What makes a better nanobody against ammonia monooxygenase

The target is ammonia monooxygenase from Chromatiaceae, possibly just one domain of it. The binding site is mostly loops, with one strand residue and a short helical stretch. The binder is a 119-residue nanobody.

Target sequence: MGSSVIATCSACGYQSEPLMIGGGMADFHALCAFPAYCAKGNHLLTINLFDDPCRCRTHRAVALPYNDPALVGEAGRNIVVSWNFDNRTAILTDGRYFCPACHQNTLSFADYGLMWD

Starting nanobody: QVQLAETGGGLVQPGGARTLSCAASESSIKVLVMGWYRQAPGKPRELVAEIASSGRALYGDSLKGRFTISRDNAANTVNLQMNNLAPEDTALYYCNADILGRGEVRDYWGQGTQVTVSS

A model of the two together, with the target as the first chain:
């Protein structure tokens, strides 16, 4: 069962659309949706962590998943989402992350409450 | 002010190999993506390869798997190994990087280094 999060910046007020996370029941062997940053386009998007590399189709560029250390400002104390995929684990915490709008480490992820498959 | 220093260009025989290298001039920056683009006379600039800080890489379609990109995150350096070079690989090769500095992510370009494959 997939989950959802929303990203909100405490400094500039940026707010994402609801972001689908994980891989639903039917596709969890091939799909792990996860938030990412496209530097070429300067925007947040959802990618599939099973892709190698994760990419922004619009800008034809590599994308950085939000668990990339370059996008983590401060680790949180609590896990917001955790997905095991392909012998790896993808985690978002309640810490501080790079904001695509203001470029400060003031973005946070919170459970949106929508589940999907 | 970040500058990208490219090395490794020059003349090469068909079927030959060459490594391009590019280093960012600052040590207190986050380099999110580094890569190479090329531009042949009369053609648009095209992606050769780029690599994220994680080590994951994206290659341009025209390269047919002959090129390998790698990076050294500690040195802020990217390398492009080019094998089995052909005259159609003749181009000006530009280093490119997306870098988080003191306030924003900016896109930086090198001056370009010429690779010429004799016909």
């Amino acid at each position: 069962m997939g989950s959802s999060v929303i990203a909100t910046c405490s400094a500039c007020g940026y707010q994402s659309e609801p972001l689908m996370i994980g891989g639903g029941m039917a596709d969890f062997h091939a799909l792990c949706a996860f938030p990412a940053y496209c530097a070429k386009g300067n925007h947040l998007l959802t990618i599939n962590l099973f892709d190698d590399p994760c990419r922004c189709r619009t800008h034809r560029a590599v994308a950085l998943p939000y668990n990339d250390p370059a996008l983590v400002g401060e680790a949180g104390r609590n896990i917001v989402v955790s997905w095991n995929f392909d012998n790896r684990t993808a985690i978002l915490t309640d810490g501080r992350y790079f904001c695509p709008a203001c470029h400060q480490n003031t973005l946070s992820f919170a459970d949106y409450g929508l589940m999907w498959d | 002010q970040v500058q990208l220093a490219e090395t490794g260009g020059g003349l090469v025989q068909p079927g030959g190999a060459r490594t391009l290298s590019c280093a960012a001039s600052e040590s207190s920056i986050k380099v999110l993506v580094m890569g190479w683009y090329r531009q042949a006379p009369g053609k648009p600039r095209e992606l050769v390869a780029e690599i994220a800080s994680s080590g994951r890489a994206l290659y341009g379609d025209s390269l047919k798997g002959r090129f390998t990109i790698s990076r050294d995150n500690a040195a802020n350096t990217v390398n492009l190994q080019m094998n089995n070079l052909a005259p159609e690989d003749t181009a000006l090769y530009y280093c490119n990087a997306d870098i988080l500095g003191r306030g924003e992510v900016r896109d930086y370009w090198g001056q370009g280094t010429q690779v010429t494959v004799s016909s």

All structures and outcomes here are computed predictions, not measurements. Numbering runs sequentially along each chain rather than following an antibody scheme. Mutations are always in the nanobody, and each step is compared with the current lead, initially the starting design.

1. Ser53 in CDR2 hydrogen-bonds to target Asp68. What does Ser53Arg do? It is predicted to weaken binding greatly, and no reliable complex emerges. Arginine could pair with aspartate, but may be too long for this space.

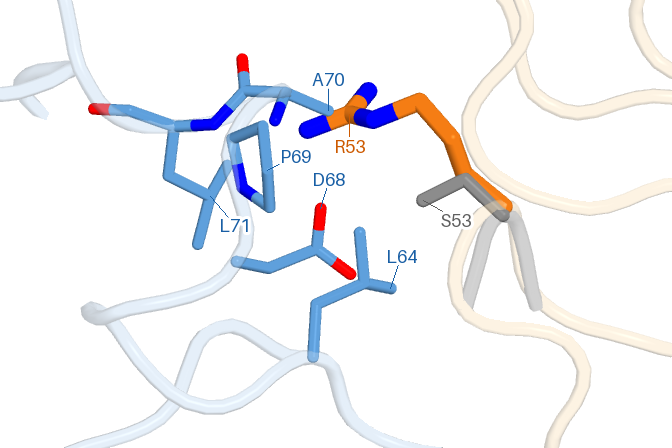
Ser53Arg overlaid on the lead's pose near target Asp68, with the old side chain gray, the new one orange and target residues blue. Here and below, any dashes link polar atoms that lie close in one sampled model; a bond that most other predictions lack is treated as absent in the text.

2. Leu58 in CDR2 rests against target Pro53 and Ala61. How does Leu58Val fare? Predicted affinity is much lower, and the nanobody's placement becomes uncertain. The shorter valine probably cannot bridge these nonpolar residues.

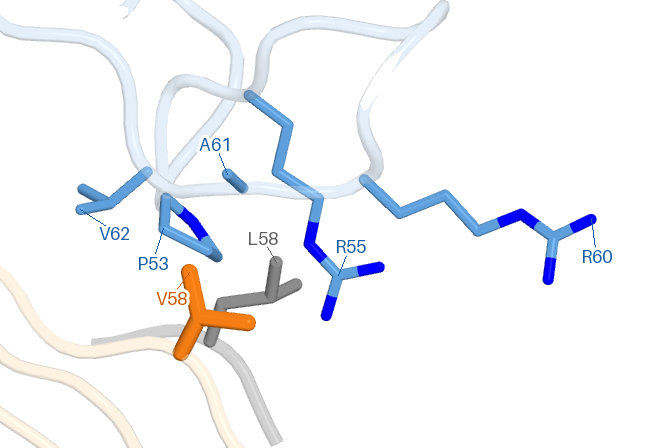
Leu58Val near target Pro53, Ala61 and Val62.

3. Ser53 bonds to target Asp68, and Arg56 forms a salt bridge with target Asp52. In CDR3, Glu104 and Val105 meet target His103, with Val105 also touching target Phe98. What follows from Ser53Ile/Arg56His/Glu104His/Val105Gln? A large predicted loss, with no dependable pose. Isoleucine cannot keep the serine's hydrogen bond, but any of the four mutations could be responsible.

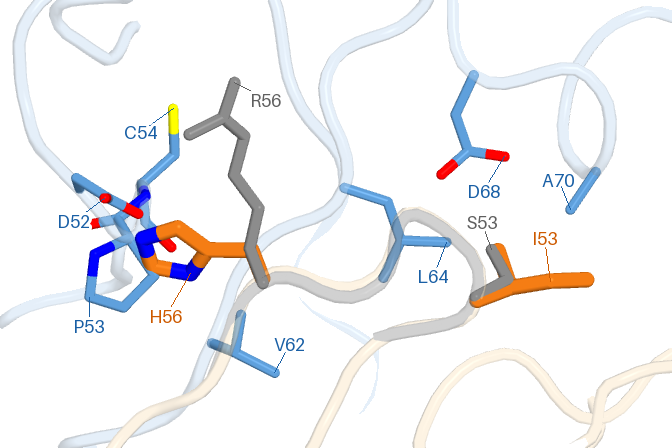
Arg56His and Ser53Ile overlaid on the lead's pose near target Asp52 and Asp68.

4. Glu50 in CDR2 lies against target Ala61 and Val62 and hydrogen-bonds to the latter's backbone. What is the effect of Glu50Tyr? It is computed to be highly unfavorable, leaving the binding mode unresolved. A rigid ring may crowd this close approach to the backbone.

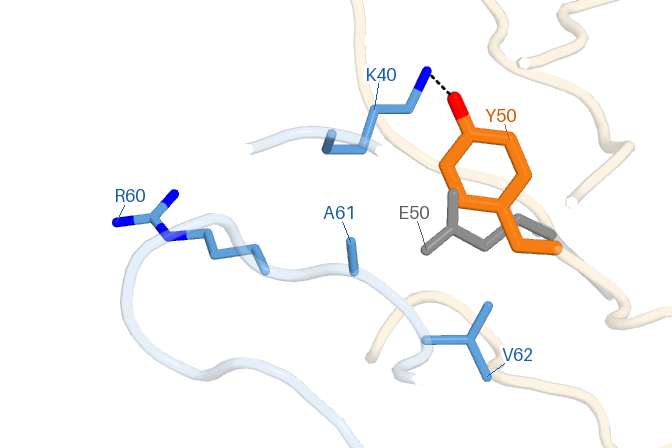
Glu50Tyr near target Ala61 and Val62.

5. Ala52 in CDR2 contacts target Val62. What happens with Ala52Ile? It is predicted to strengthen binding and becomes the current lead. Isoleucine reaches both Val62 and Leu64 on the target, while nanobody Leu58 picks up target Arg55. The larger side chain likely buries more of a hydrophobic patch.

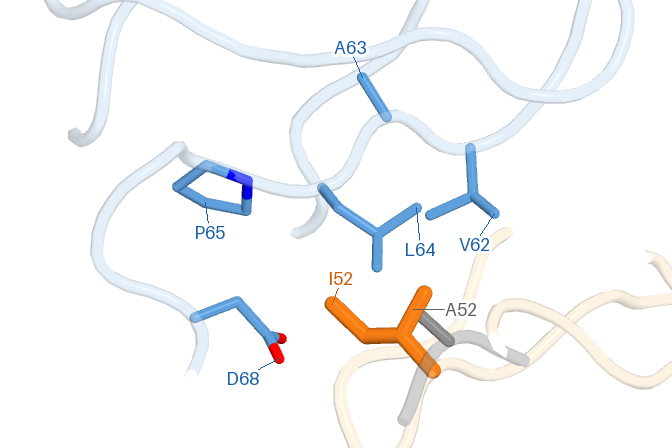
Ala52Ile near target Val62 and Leu64.

6. Leu32 in CDR1 touches target Tyr37, Arg56 pairs with target Asp52, Leu58 covers target Pro53, Arg55, Ala61 and Val62, and Asn96 hydrogen-bonds to target Lys40. How does Leu32Val/Arg56Leu/Leu58Met/Asn96Leu compare? It is predicted to destabilize the complex severely, and no trustworthy pose remains. Two polar partners disappear and two leucines are replaced, so the cause cannot be singled out.

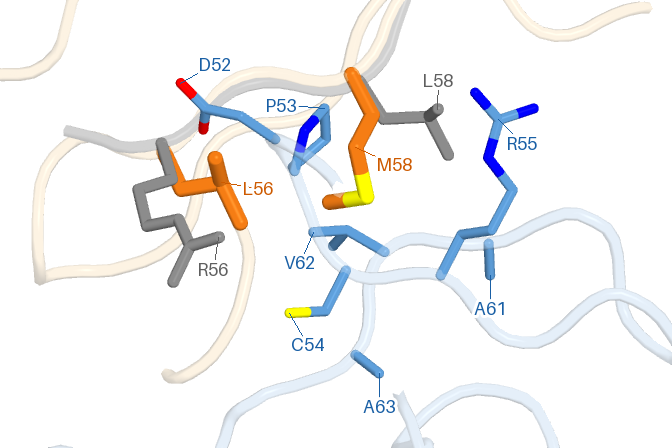
Leu58Met and Arg56Leu overlaid on the lead's pose near target Asp52, Pro53 and Ala61.

7. Val33 in CDR1 sits against target Val62. Where does Val33Pro leave the design? Predicted affinity falls steeply, with no clear docking. Proline lacks a backbone NH and restricts the chain, which may distort the end of CDR1.

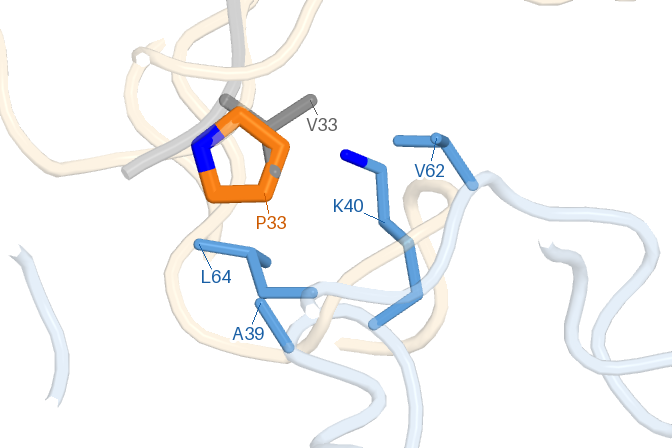
Val33Pro overlaid on the lead's pose near target Val62 and Leu64.

8. Ile52 covers target Val62 and Leu64, and Arg56 pairs with target Asp52. Ser53 now only grazes target Asp68, as Asp107 does target Lys40. What comes of Ile52Asn/Ser53Asp/Arg56Tyr/Asp107Leu? The set is computed to be very unfavorable and yields no convincing complex. A polar group on the hydrophobic patch and an acid beside Asp68 are both plausible causes.

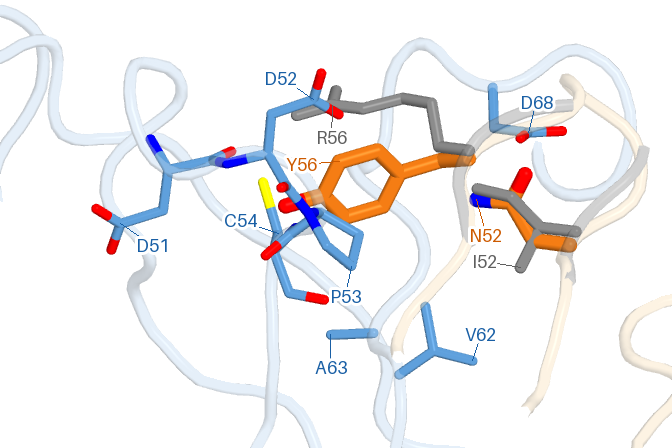
Arg56Tyr and Ile52Asn overlaid on the lead's pose near target Asp52 and Val62.

9. Val33, Glu50 and Ile52 surround target Val62, while Glu50 and Arg56 form salt bridges with target Lys40 and Asp52, respectively. What does Val33Phe/Glu50Met/Ile52Phe/Arg56Trp bring? Binding is predicted to weaken sharply, and the pose is undetermined. Three new aromatic side chains may together overfill the interface.

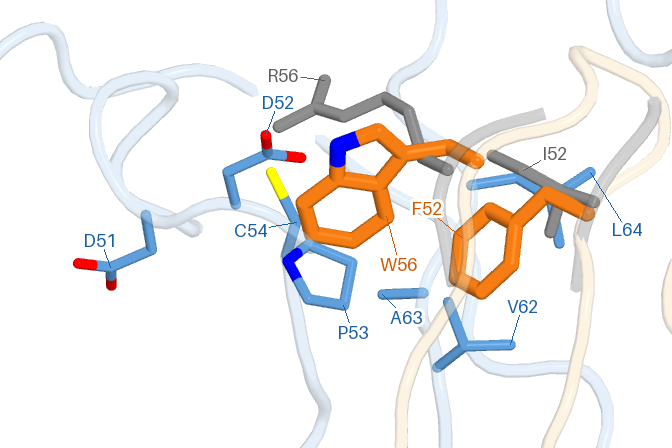
Arg56Trp and Ile52Phe overlaid on the lead's pose near target Asp52, Val62 and Leu64.

10. Lys30 in CDR1 touches target Ala70 and hydrogen-bonds to its backbone. How does Lys30Leu perform? Predicted affinity is lower. Leucine keeps the contact but not the bond. Ala70 lies in a short helix, where exposed carbonyls may prefer a positively charged neighbor.

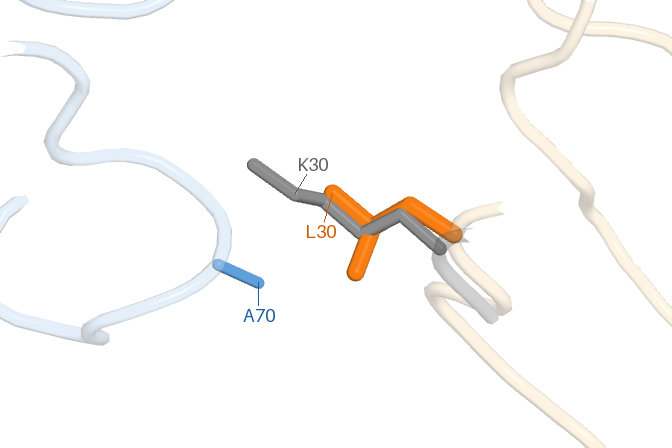
Lys30Leu beside target Ala70.

11. Ile52 contacts target Val62 and Leu64, Arg56 pairs with target Asp52, Glu104 brushes target His103, and Val105 meets target Phe98 and His103. What results from Ile52Leu/Arg56Lys/Glu104Asn/Val105His? The predicted loss is large, with no credible pose. The CDR2 swaps preserve chemical character, so altered shape or the CDR3 mutations may be responsible.

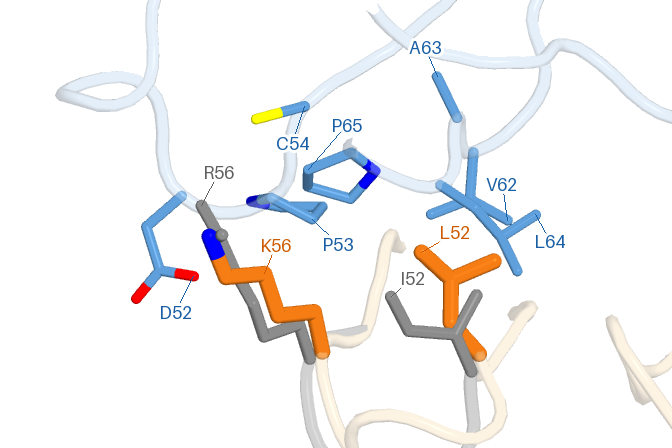
Arg56Lys and Ile52Leu overlaid on the lead's pose near target Asp52, Val62 and Leu64.

12. Lys30 bonds to target Ala70, and Arg56 pairs with target Asp52 but lies near target Arg88. Asp98 touches target Ala39 and forms a salt bridge with target Lys40, while Gly103 skims target Cys102 and His103. What does Lys30Arg/Arg56Ser/Asp98Tyr/Gly103Arg do? It is predicted to stabilize the complex and becomes the current lead. Arg30 bonds to the backbones of target Ala70 and Val72, Ser56 hydrogen-bonds to target Asp52, and Tyr98 lies against target Ala39 and Lys40. Arg103 makes only glancing contact. Leu32 gains target Ala70, though Leu58 loses target Arg55 and Asn96 its hydrogen bond. Relief of repulsion from Arg88 or aromatic packing could help, but this step isolates neither.

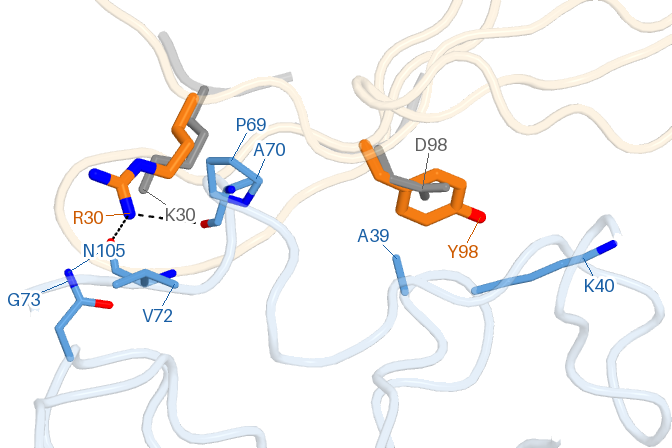
Lys30Arg and Asp98Tyr near target Ala39, Lys40, Ala70 and Val72.

13. Arg30 bonds to target Ala70 and Val72, Val33 touches target Val62, Ser54 grazes target Asp68, and Glu104 rests on target His103. How does Arg30Asp/Val33Ile/Ser54Gly/Glu104Ile turn out? Predicted affinity is far lower. Ile33 adds target Leu64 and Gly54 makes a backbone bond to Asp68, but Asp30 and Ile104 scarcely reach their partners. Aspartate cannot donate hydrogen bonds to carbonyls, making it a likely but unproven cause.

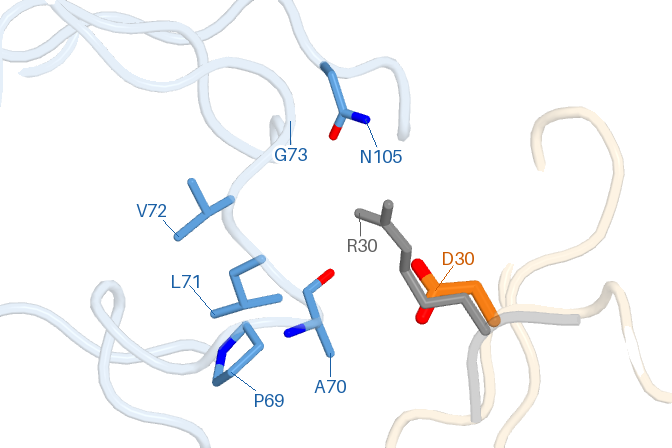
Arg30Asp near target Ala70 and Val72.

14. Leu32 nestles among target Tyr37, Leu64 and Ala70. What is the effect of Leu32Ile? It is predicted to weaken binding markedly. Isoleucine keeps the first two contacts but misses Ala70, and nanobody Leu58 loses target Val62. Branching nearer the backbone probably fits less well, though the contact changes are modest for so large an effect.

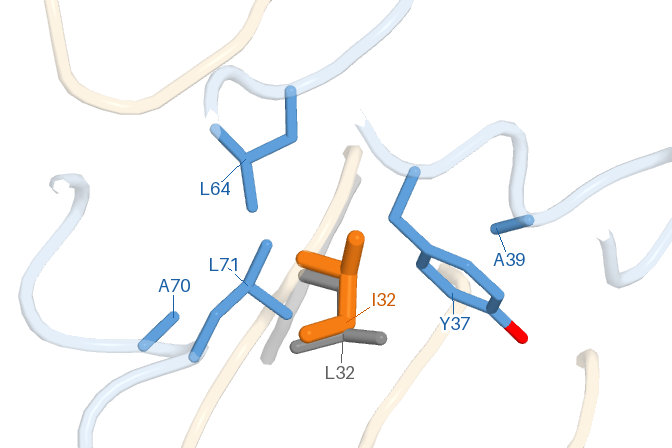
Leu32Ile among target Tyr37, Leu64 and Ala70.

15. With Leu32 again touching those three residues, how does Leu32Ser compare? It is computed to be strongly unfavorable. Serine retains only target Leu64, and nanobody Val33 loses target Val62, among other shifts. Together with step 14, this suggests that the position needs both leucine's nonpolar bulk and its shape.

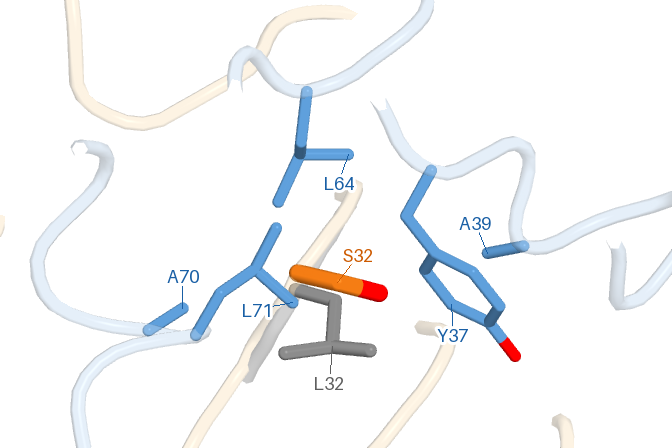
Leu32Ser among target Tyr37, Leu64 and Ala70.

16. Arg30 hydrogen-bonds to the backbones of target Ala70 and Val72. What does the reversal Arg30Lys do? Predicted affinity is essentially unchanged, and the current lead stays. Lysine touches Ala70 without either bond, so a long, positive side chain may matter more than those particular bonds. Arg30 alone is therefore unlikely to explain step 12.

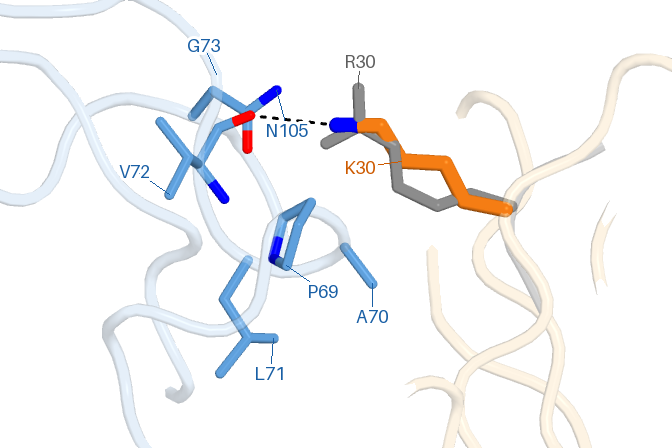
Arg30Lys near target Ala70 and Val72.

17. Ile52 spans target Val62 and Leu64. What follows from the reversal Ile52Ala? The complex is predicted to be much less stable. Alanine still touches both, but nanobody Arg30, Leu32 and Leu58 each lose a contact. In line with step 5, isoleucine's bulk probably fills the patch and steadies the surrounding interface.

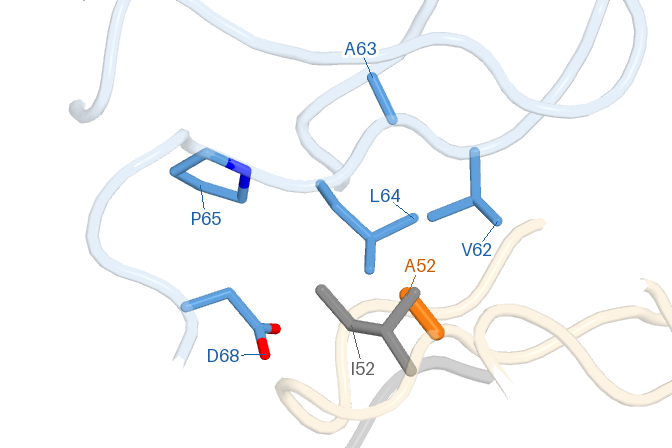
Ile52Ala near target Val62 and Leu64.

The best design comes from step 12 and carries Lys30Arg/Ala52Ile/Arg56Ser/Asp98Tyr/Gly103Arg. Its predicted affinity is far higher than the starting design's, and its interface is modeled with confidence.

Final nanobody: QVQLAETGGGLVQPGGARTLSCAASESSIRVLVMGWYRQAPGKPRELVAEIISSGSALYGDSLKGRFTISRDNAANTVNLQMNNLAPEDTALYYCNAYILGRREVRDYWGQGTQVTVSS

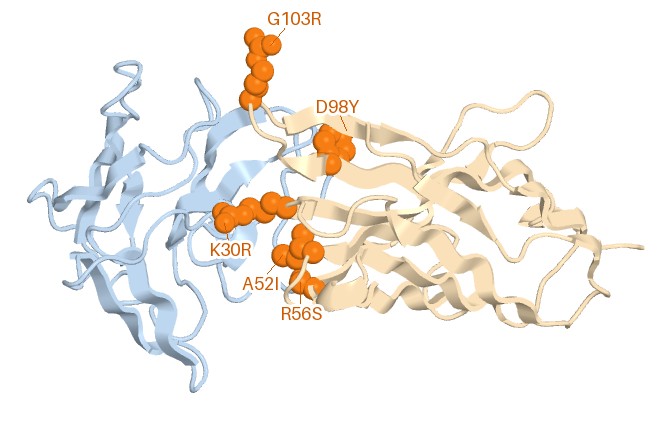
The whole final complex, with the target pale blue, the nanobody pale orange and side chains that differ from the start as orange spheres.

The predictions favor well-fitted aliphatic side chains over the target's hydrophobic surface: Ile52 on Val62 and Leu64, Leu32 among Tyr37, Leu64 and Ala70, Leu58 across Pro53, Ala61 and Val62, and Val33 on Val62. Around these, they favor arginine or lysine at nanobody position 30, Glu50 against the target's Val62 backbone, and a small hydrogen-bonding Ser53 beside target Asp68.

Ser56 and Tyr98 suit the modeled complex without salt bridges, but they and Arg103 are supported only as a group. Leu100, Glu104 and Val105 cover target Phe98 and His103, though none is tested alone.

The predictions argue against shrinking nanobody positions 32, 52 or 58, and against even isoleucine at 32. They also disfavor leucine at 30, proline at 33, tyrosine at 50 and arginine at 53.